# Minibinder variants against the polyketide synthase PpsA

The target was phthiocerol/phenolphthiocerol synthesis polyketide synthase type I PpsA from Actinomycetes, possibly a single domain of it.

Target sequence: MQTVTASEAQAWLVEKLAVRLEVEASEIDVERYFDEFDLDSTEALILAGELEKWLGFELEATALWYHPTVAALSEHIAEESANHVAAA

Starting minibinder: QRSRRERARLVRRIRRWVDQAPEKVPYFEKYVDPETINELEEALEEVEGALEAFDEAGDGDDDDLFDKLMAAFRELLKVARRVVKEIESR

Structure prediction before any mutation:
């Protein structure tokens, strides 16, 4: 299993948000805080679950709260992906 | 360490999330194991208590109360994720 890069994670998140918000990917501001998007609490949990399925490993439950933008979360994912592969 | 402003934003997000969650419990009860629902409700009560304690401290500089709030919220999210997984498996 190869590591996931920040760029790959960002592209995945942008695509999923664009679909859920019914906008084009270019309209997703990667520096915008997640709480400024119109996602309800259930959709945020579903998105987090989909992300973990795509990654093949679990993220800390509060990751989207501690890393509150697409850009910040993508960097965190890349770090966790590298750590996950190294531990395996 | 998080700035005072970042903590305030996190707390507002947690409060908003916690305010929304009880409205969804009746819909979850149809599809989810009653023990999981009990765990969800207990975890919600823990977060609500931690939020109240944090608010009573009144300045956002209390690292111990903030850490307790985040720990309670983390456990709430773990249970909430299990609830969603049980619904999706149906």
């Amino acid at each position: 299993m190869q590591t996931v890069t920040a760029s790959e994670a960002q592209a995945w998140l942008v695509e999923k948000l664009a679909v859920r918000l019914e906008v084009e990917a270019s309209e997703i501001d990667v520096e915008r805080y997640f709480d400024e998007f119109d996602l309800d609490s259930t959709e945020a949990l579903i998105l987090a679950g989909e992300l973990e399925k795509w990654l093949g490993f679990e993220l800390e439950a509060t990751a989207l709260w501690y890393h509150p933008t697409v850009a910040a979360l993508s960097e965190h994912i890349a770090e966790e992906s590298a750590n996950h592969v190294a531990a395996a | 360490q998080r700035s005072r402003r970042e903590r305030a934003r996190l707390v507002r997000r947690i409060r908003r999330w916690v305010d929304q969650a009880p409205e969804k419990v009746p819909y979850f009860e149809k599809y989810v194991d009653p023990e999981t629902i009990n765990e969800l409700e207990e975890a919600l009560e823990e977060v609500e208590g931690a939020l109240e304690a944090f608010d009573e401290a009144g300045d956002g500089d209390d690292d111990d109360l903030f850490d307790k709030l985040m720990a309670a919220f983390r456990e709430l999210l773990k249970v909430a994720r299990r609830v969603v997984k049980e619904i999706e498996s149906r």

All structures and binding outcomes described here were computed, and none was measured.

## The helices facing target Trp65 and Leu45

The binder variant L10I/R16K/W17F came out ahead of the starting design in the prediction and became the current lead. In the binder's first helix, Ile10 retained leucine's contact with target Trp65 and added Tyr66, while the smaller ring of Phe17 still covered target Ser41, Leu45 and Trp65. Lys16 lost arginine's hydrogen bond to the target Asp35 backbone. Better hydrophobic packing may have outweighed that loss, although no mutation was tested alone.

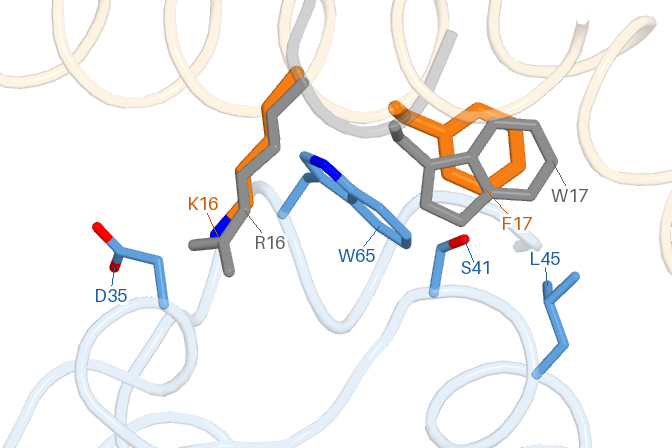
W17F and R16K near target Asp35, Ser41, Leu45 and Trp65, with old side chains in gray, new ones in orange and target residues in blue. Dashes in these pictures mark polar contacts in a single prediction; some don't hold up in repeat predictions, and the text doesn't count them.

I10V/M70K/R81Y was strongly disfavored by the calculation. No reliable complex emerged, so only the former contacts offered clues. The mutations shortened the side chain against target Trp65 and Tyr66, put a charge where methionine had met Thr62 and Tyr66, and removed the third helix's salt bridge to target Glu52.

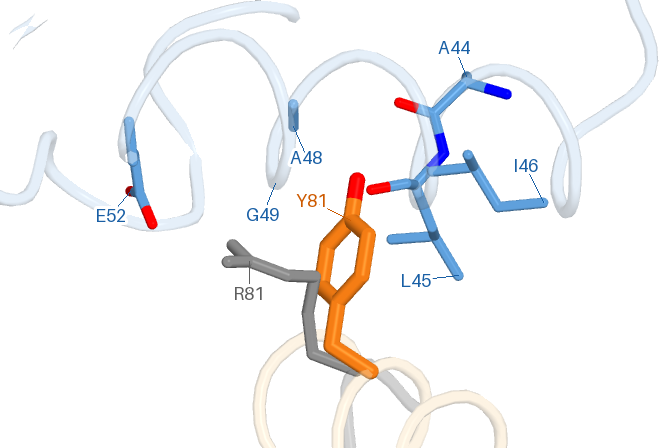
R81Y, laid onto the earlier design's pose, near target Leu45, Ala48 and Glu52.

R13E/F17Y/L77I was predicted to diminish binding relative to the current lead. Binder Glu13 lost arginine's hydrogen bond to the target Leu64 backbone and placed a negative charge beside Asp35, a probable repulsion. Tyr17 no longer reached target Leu45, and Ile77 exchanged target Thr62 for Leu45.

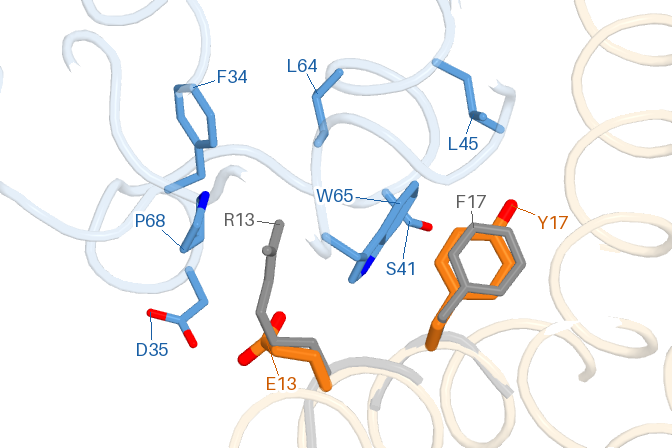
R13E and F17Y near target Asp35, Ser41, Leu45, Leu64 and Trp65.

R13K/R81A/V84A fell far behind in the prediction, and its placement on the target was uncertain. Binder Arg81 and Val84 had both covered target Leu45, with the arginine also pairing with Glu52 and the valine touching Ile46. Alanines were probably too short to replace them, and Lys13 lacked the guanidinium group of a residue that had bonded to the target backbone.

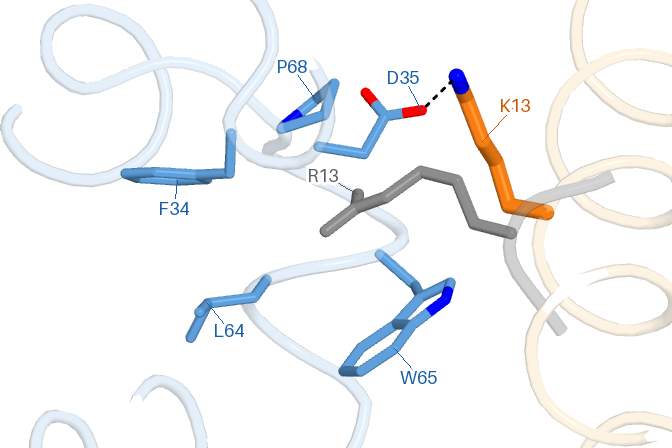
R13K near target Asp35, Leu64 and Trp65.

The calculation disfavored L77Y/E88L. Binder Tyr77 kept target Ala61 and Trp65 but traded Thr62 for Leu45, suggesting that the ring fitted differently from leucine. Leu88 made no lasting contact where glutamate had only grazed target Ile46. A new salt bridge from binder Arg9 to target Glu36 did not compensate.

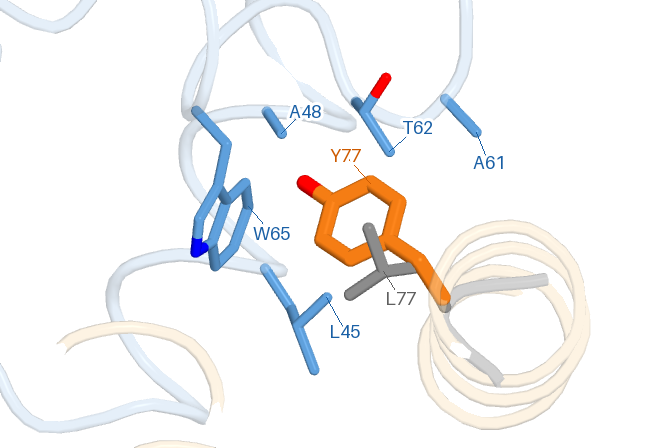
L77Y near target Leu45, Ala61, Thr62 and Trp65.

R74L/R81W was predicted to diminish binding sharply and yielded no trustworthy binding mode. Both mutations removed positive charge facing an acidic surface. Binder Arg74 had only brushed target Glu60, so loss of the pairing between binder Arg81 and target Glu52 was the more plausible cause.

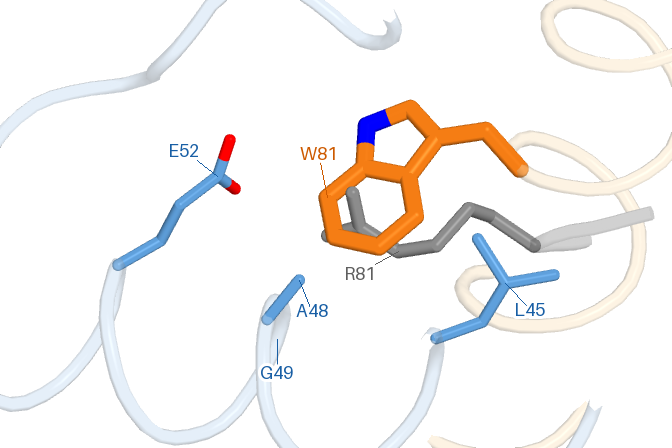
R81W near target Leu45, Ala48, Gly49 and Glu52.

F73I/A80W came out behind the current lead in the prediction. Binder Ile73 still touched target Trp65, but without an aromatic ring. Trp80 reached target Thr42 and Leu45 while binder Val84 lost Leu45, so the added bulk may have displaced existing packing.

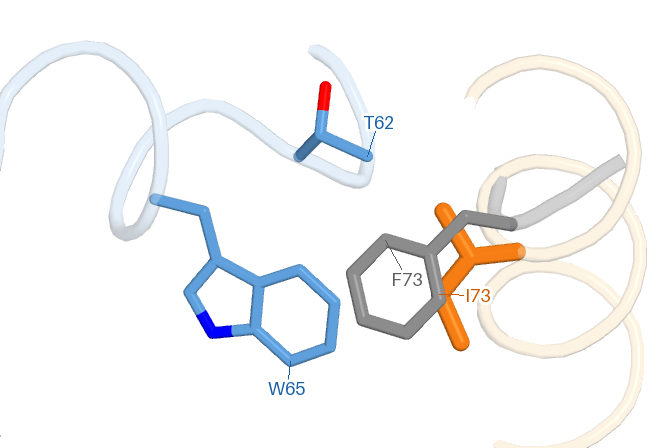
F73I near target Thr62 and Trp65.

## The rim at target Tyr33 and Asp40, and the adjoining core

R9D/R90Q was favored by the calculation and was carried forward as the current lead. Binder Asp9 kept arginine's contact with target Tyr33 and added a hydrogen bond to it. One helical turn away, binder Arg13 gained target Tyr33 and Pro68, and its backbone partner switched from Leu64 to Trp65. Removing a neighboring positive charge may have helped it settle there. Terminal position 90 stayed off the target, though its contribution could not be separated.

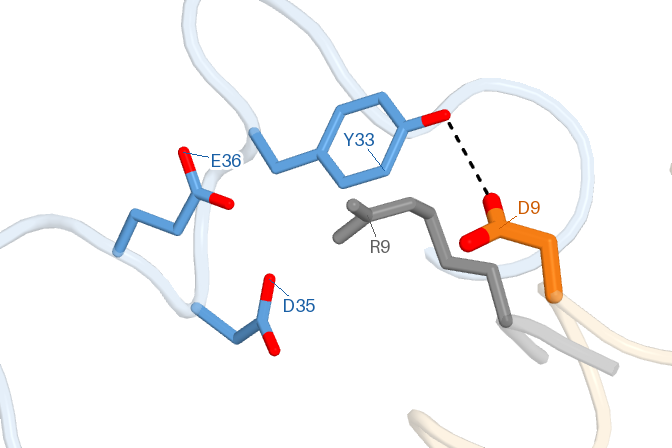
R9D near target Tyr33, Asp35 and Glu36.

F17I/Q20L/K24N was predicted to diminish binding greatly. Binder Ile17 held only target Trp65, giving up Ser41 and Leu45. Leu20 lost a faint contact with target Ser41, and the short, neutral Asn24 could not maintain lysine's salt bridge to Asp40. This stretch of the first helix thus appeared to lose most of its hold.

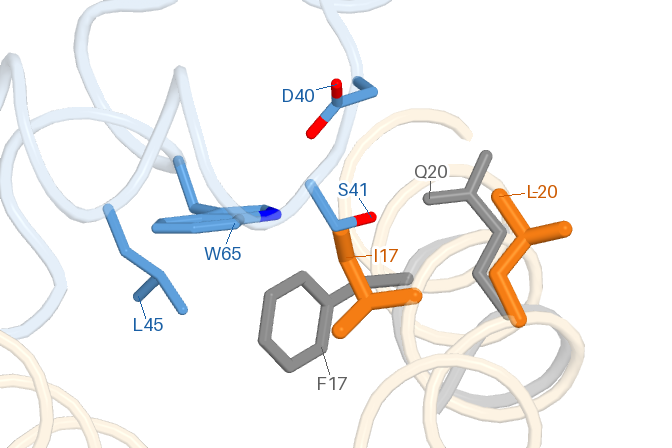
F17I and Q20L near target Asp40, Ser41, Leu45 and Trp65.

The prediction placed R74Y/A80L behind the current lead. Binder Tyr74 lay against target Ala61 and Thr62 but forfeited the salt bridge that Arg74 by then made with Glu60. Leu80 gained target Leu45 as binder Arg81 lost it, again suggesting competition for that side chain.

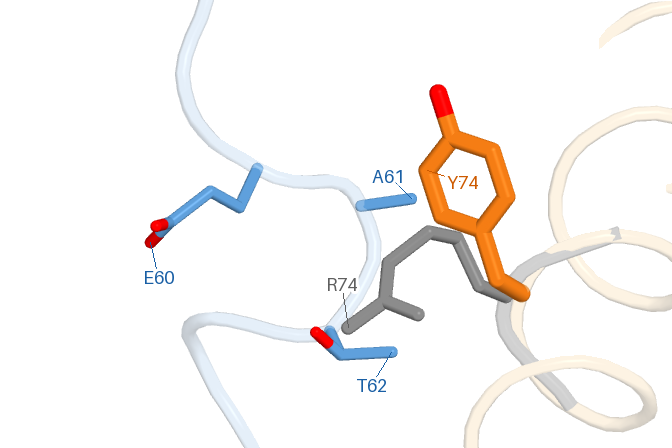
R74Y near target Glu60, Ala61 and Thr62.

F66N/L77M was heavily disfavored by the calculation. Binder Asn66 lost phenylalanine's light contact with target Tyr66, and Met77 lost Thr62. Packing also loosened across the interface, where binder Ile10 left target Trp65 and binder Asp9 and Arg13 stopped resting on Tyr33. A polar residue at position 66 may have disturbed the arrangement of the helices.

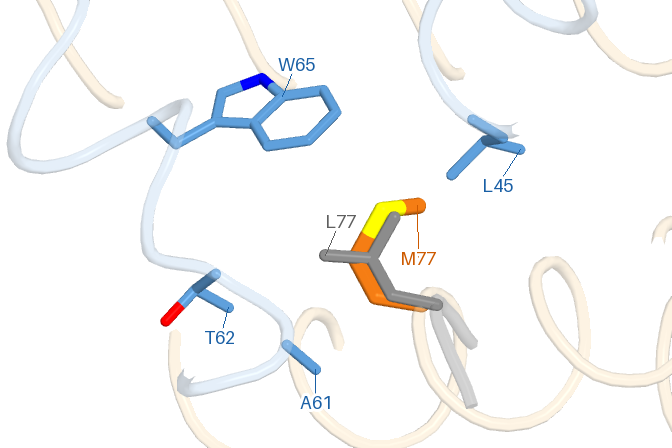
L77M near target Leu45, Ala61, Thr62 and Trp65.

R2K/D9S/F73Y came out far behind in the prediction. Binder Ser9 hydrogen-bonded to target Asp35 in place of Tyr33, and Tyr73 added a hydrogen bond to Trp65. However, Lys2 lost target Tyr66, binder Arg13 lost Tyr33 and Pro68, and binder Ile14 lost Trp65. The new polar contacts apparently did not make up for the lost packing.

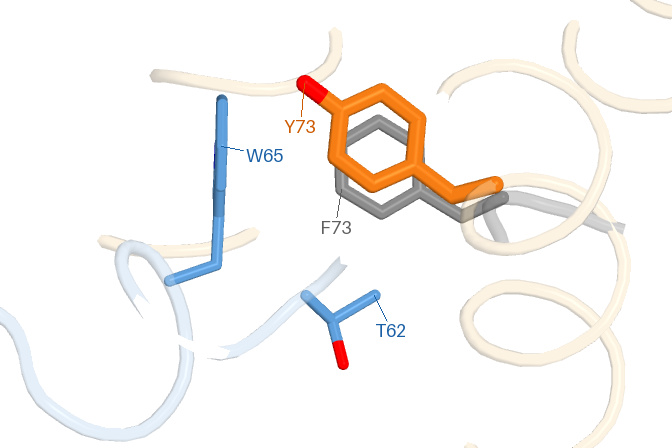
F73Y near target Thr62 and Trp65.

R13K/F73L was predicted to diminish binding substantially. Binder Lys13 retained target Tyr33 and Asp35 but lost Trp65, Pro68 and the backbone hydrogen bond, and binder Lys16 lost its salt bridge to Asp35. Leu73 still contacted target Trp65 and added Thr62. Positive charge alone seemed insufficient at position 13, although the missing ring at 73 may also have mattered.

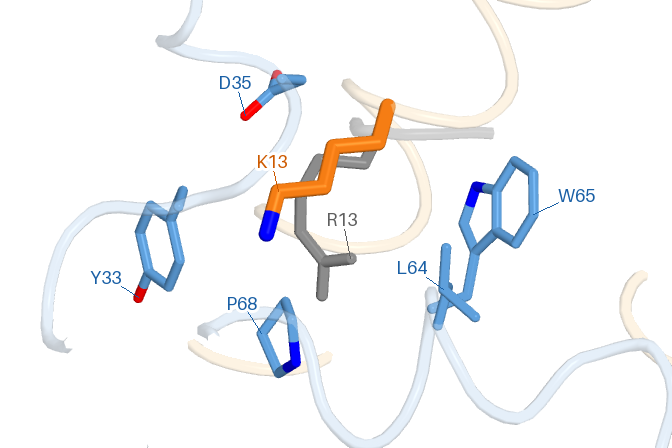
R13K near target Tyr33, Asp35, Trp65 and Pro68.

## The edge at target Ser41 and the third helix

A21E/V25I was predicted to boost binding and became the current lead. Binder Glu21 reached target Ser41 with a hydrogen bond where alanine had made no contact. Binder Lys24 also bonded to Ser41, and Gln20 settled against target Asp40 and Ser41. Ile25, like valine, stayed off the target, so the denser polar network was the likelier explanation.

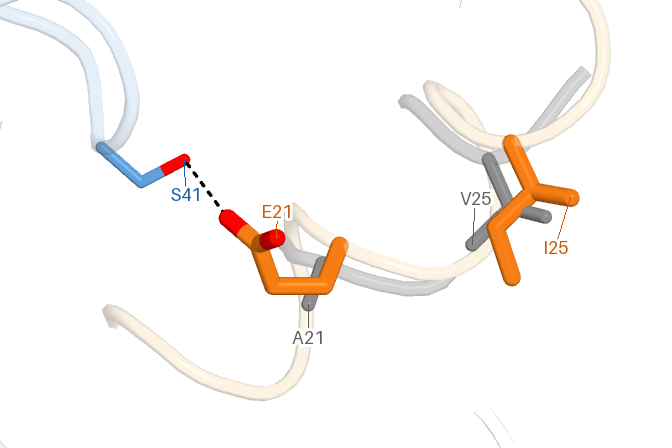
A21E and V25I, with target Ser41 drawn.

E56A/V84L was disfavored by the calculation. Position 56, in the binder's second helix, had no target partner before or after. Leu84 kept target Leu45 but exchanged Ile46 for the more polar Thr42, possibly a poorer match.

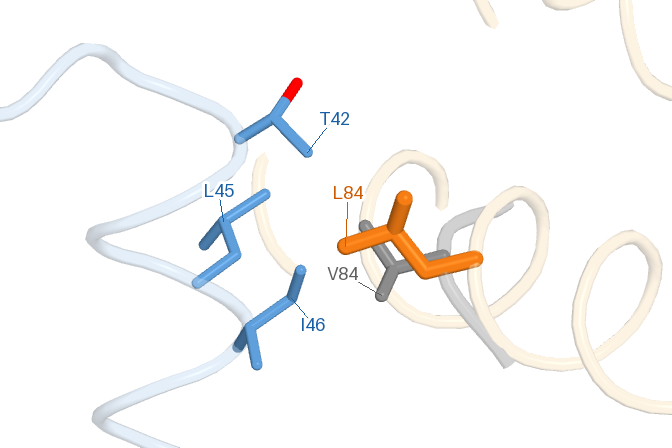
V84L near target Thr42, Leu45 and Ile46.

R74D/V84L came out behind in the prediction. Binder Leu84 made the same exchange, while the acidic Asp74 lost the salt bridge to target Glu60 and only skimmed Ala61 and Thr62. Binder Gln20 and Lys24 also lost contacts with target Ser41. Leu84 was common to both setbacks but was never tested alone.

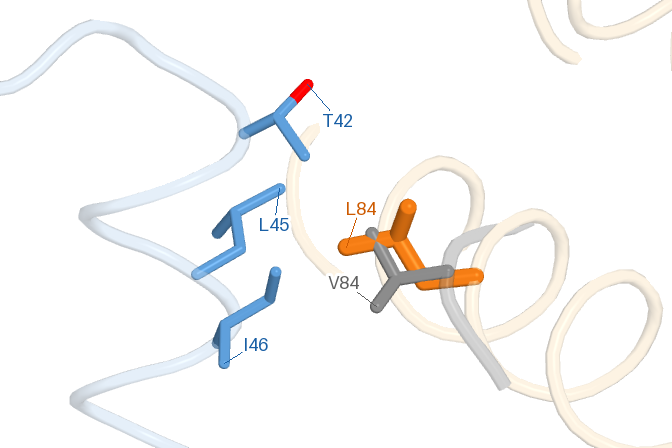
V84L beside target Thr42, Leu45 and Ile46.

The calculation strongly disfavored K16R/L77F. Binder Arg16 preserved lysine's interactions with target Asp35 and added Glu36. Phe77, by contrast, left target Thr62 and Trp65 for Ala48 and Glu52, keeping only Ala61. The ring was probably too large for leucine's site.

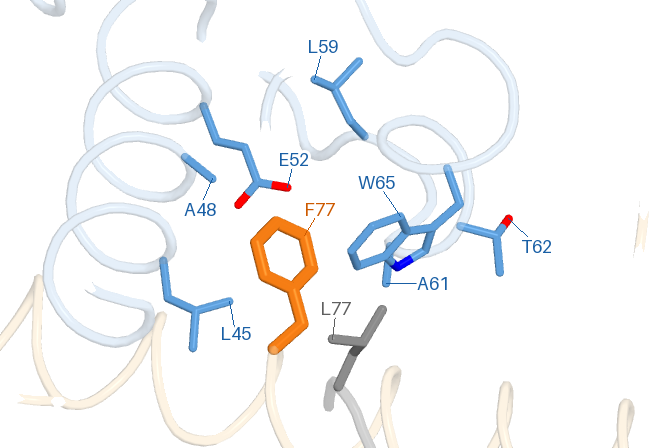
L77F near target Ala48, Glu52, Ala61, Thr62 and Trp65.

## The interface as a whole

The best design carried R9D/L10I/R16K/W17F/A21E/V25I/R90Q. It came out far ahead of the starting design in the prediction, with a confidently modelled interface.

Final minibinder: QRSRRERADIVRRIRKFVDQEPEKIPYFEKYVDPETINELEEALEEVEGALEAFDEAGDGDDDDLFDKLMAAFRELLKVARRVVKEIESQ

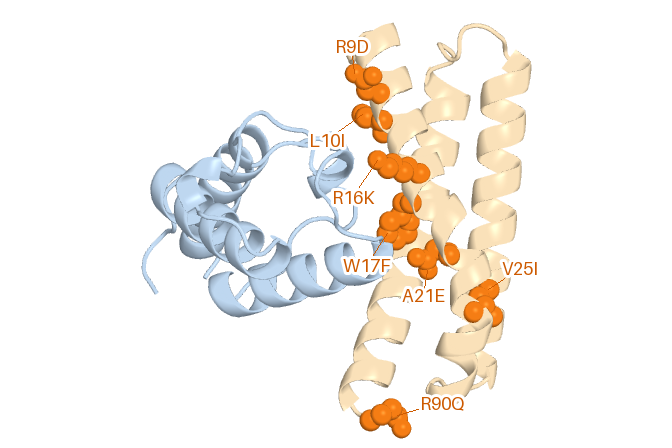
The final complex, with the target in pale blue, the binder in pale orange and side chains that differ from the start as orange spheres.

Because mutations were always combined, preferences at single positions remained inferences. The predictions favored a close-fitting hydrophobic center, with binder Ile10, Ile14, Phe17, Phe73 and Leu77 around target Trp65, and binder Phe66 and Met70 against target Tyr66. Phe17 also bridged to target Leu45, and Val84 covered Leu45 and Ile46.

Around this center, the predictions favored long basic side chains facing the target's acids: binder Lys16 at Asp35, Lys24 at Asp40, Arg74 at Glu60 and Arg81 at Glu52. Binder Arg13 combined packing with a backbone hydrogen bond in a way that neither lysine nor glutamate reproduced. Acidic residues suited binder positions 9 and 21, where they hydrogen-bonded to target Tyr33 and Ser41.

The predictions argued against replacing binder Arg13, Phe73 or Arg81, removing the positive charge at 24 or 74, and adding bulk at 80 or 84. They also favored keeping Leu77, since every substitute tried there lost contact with target Thr62.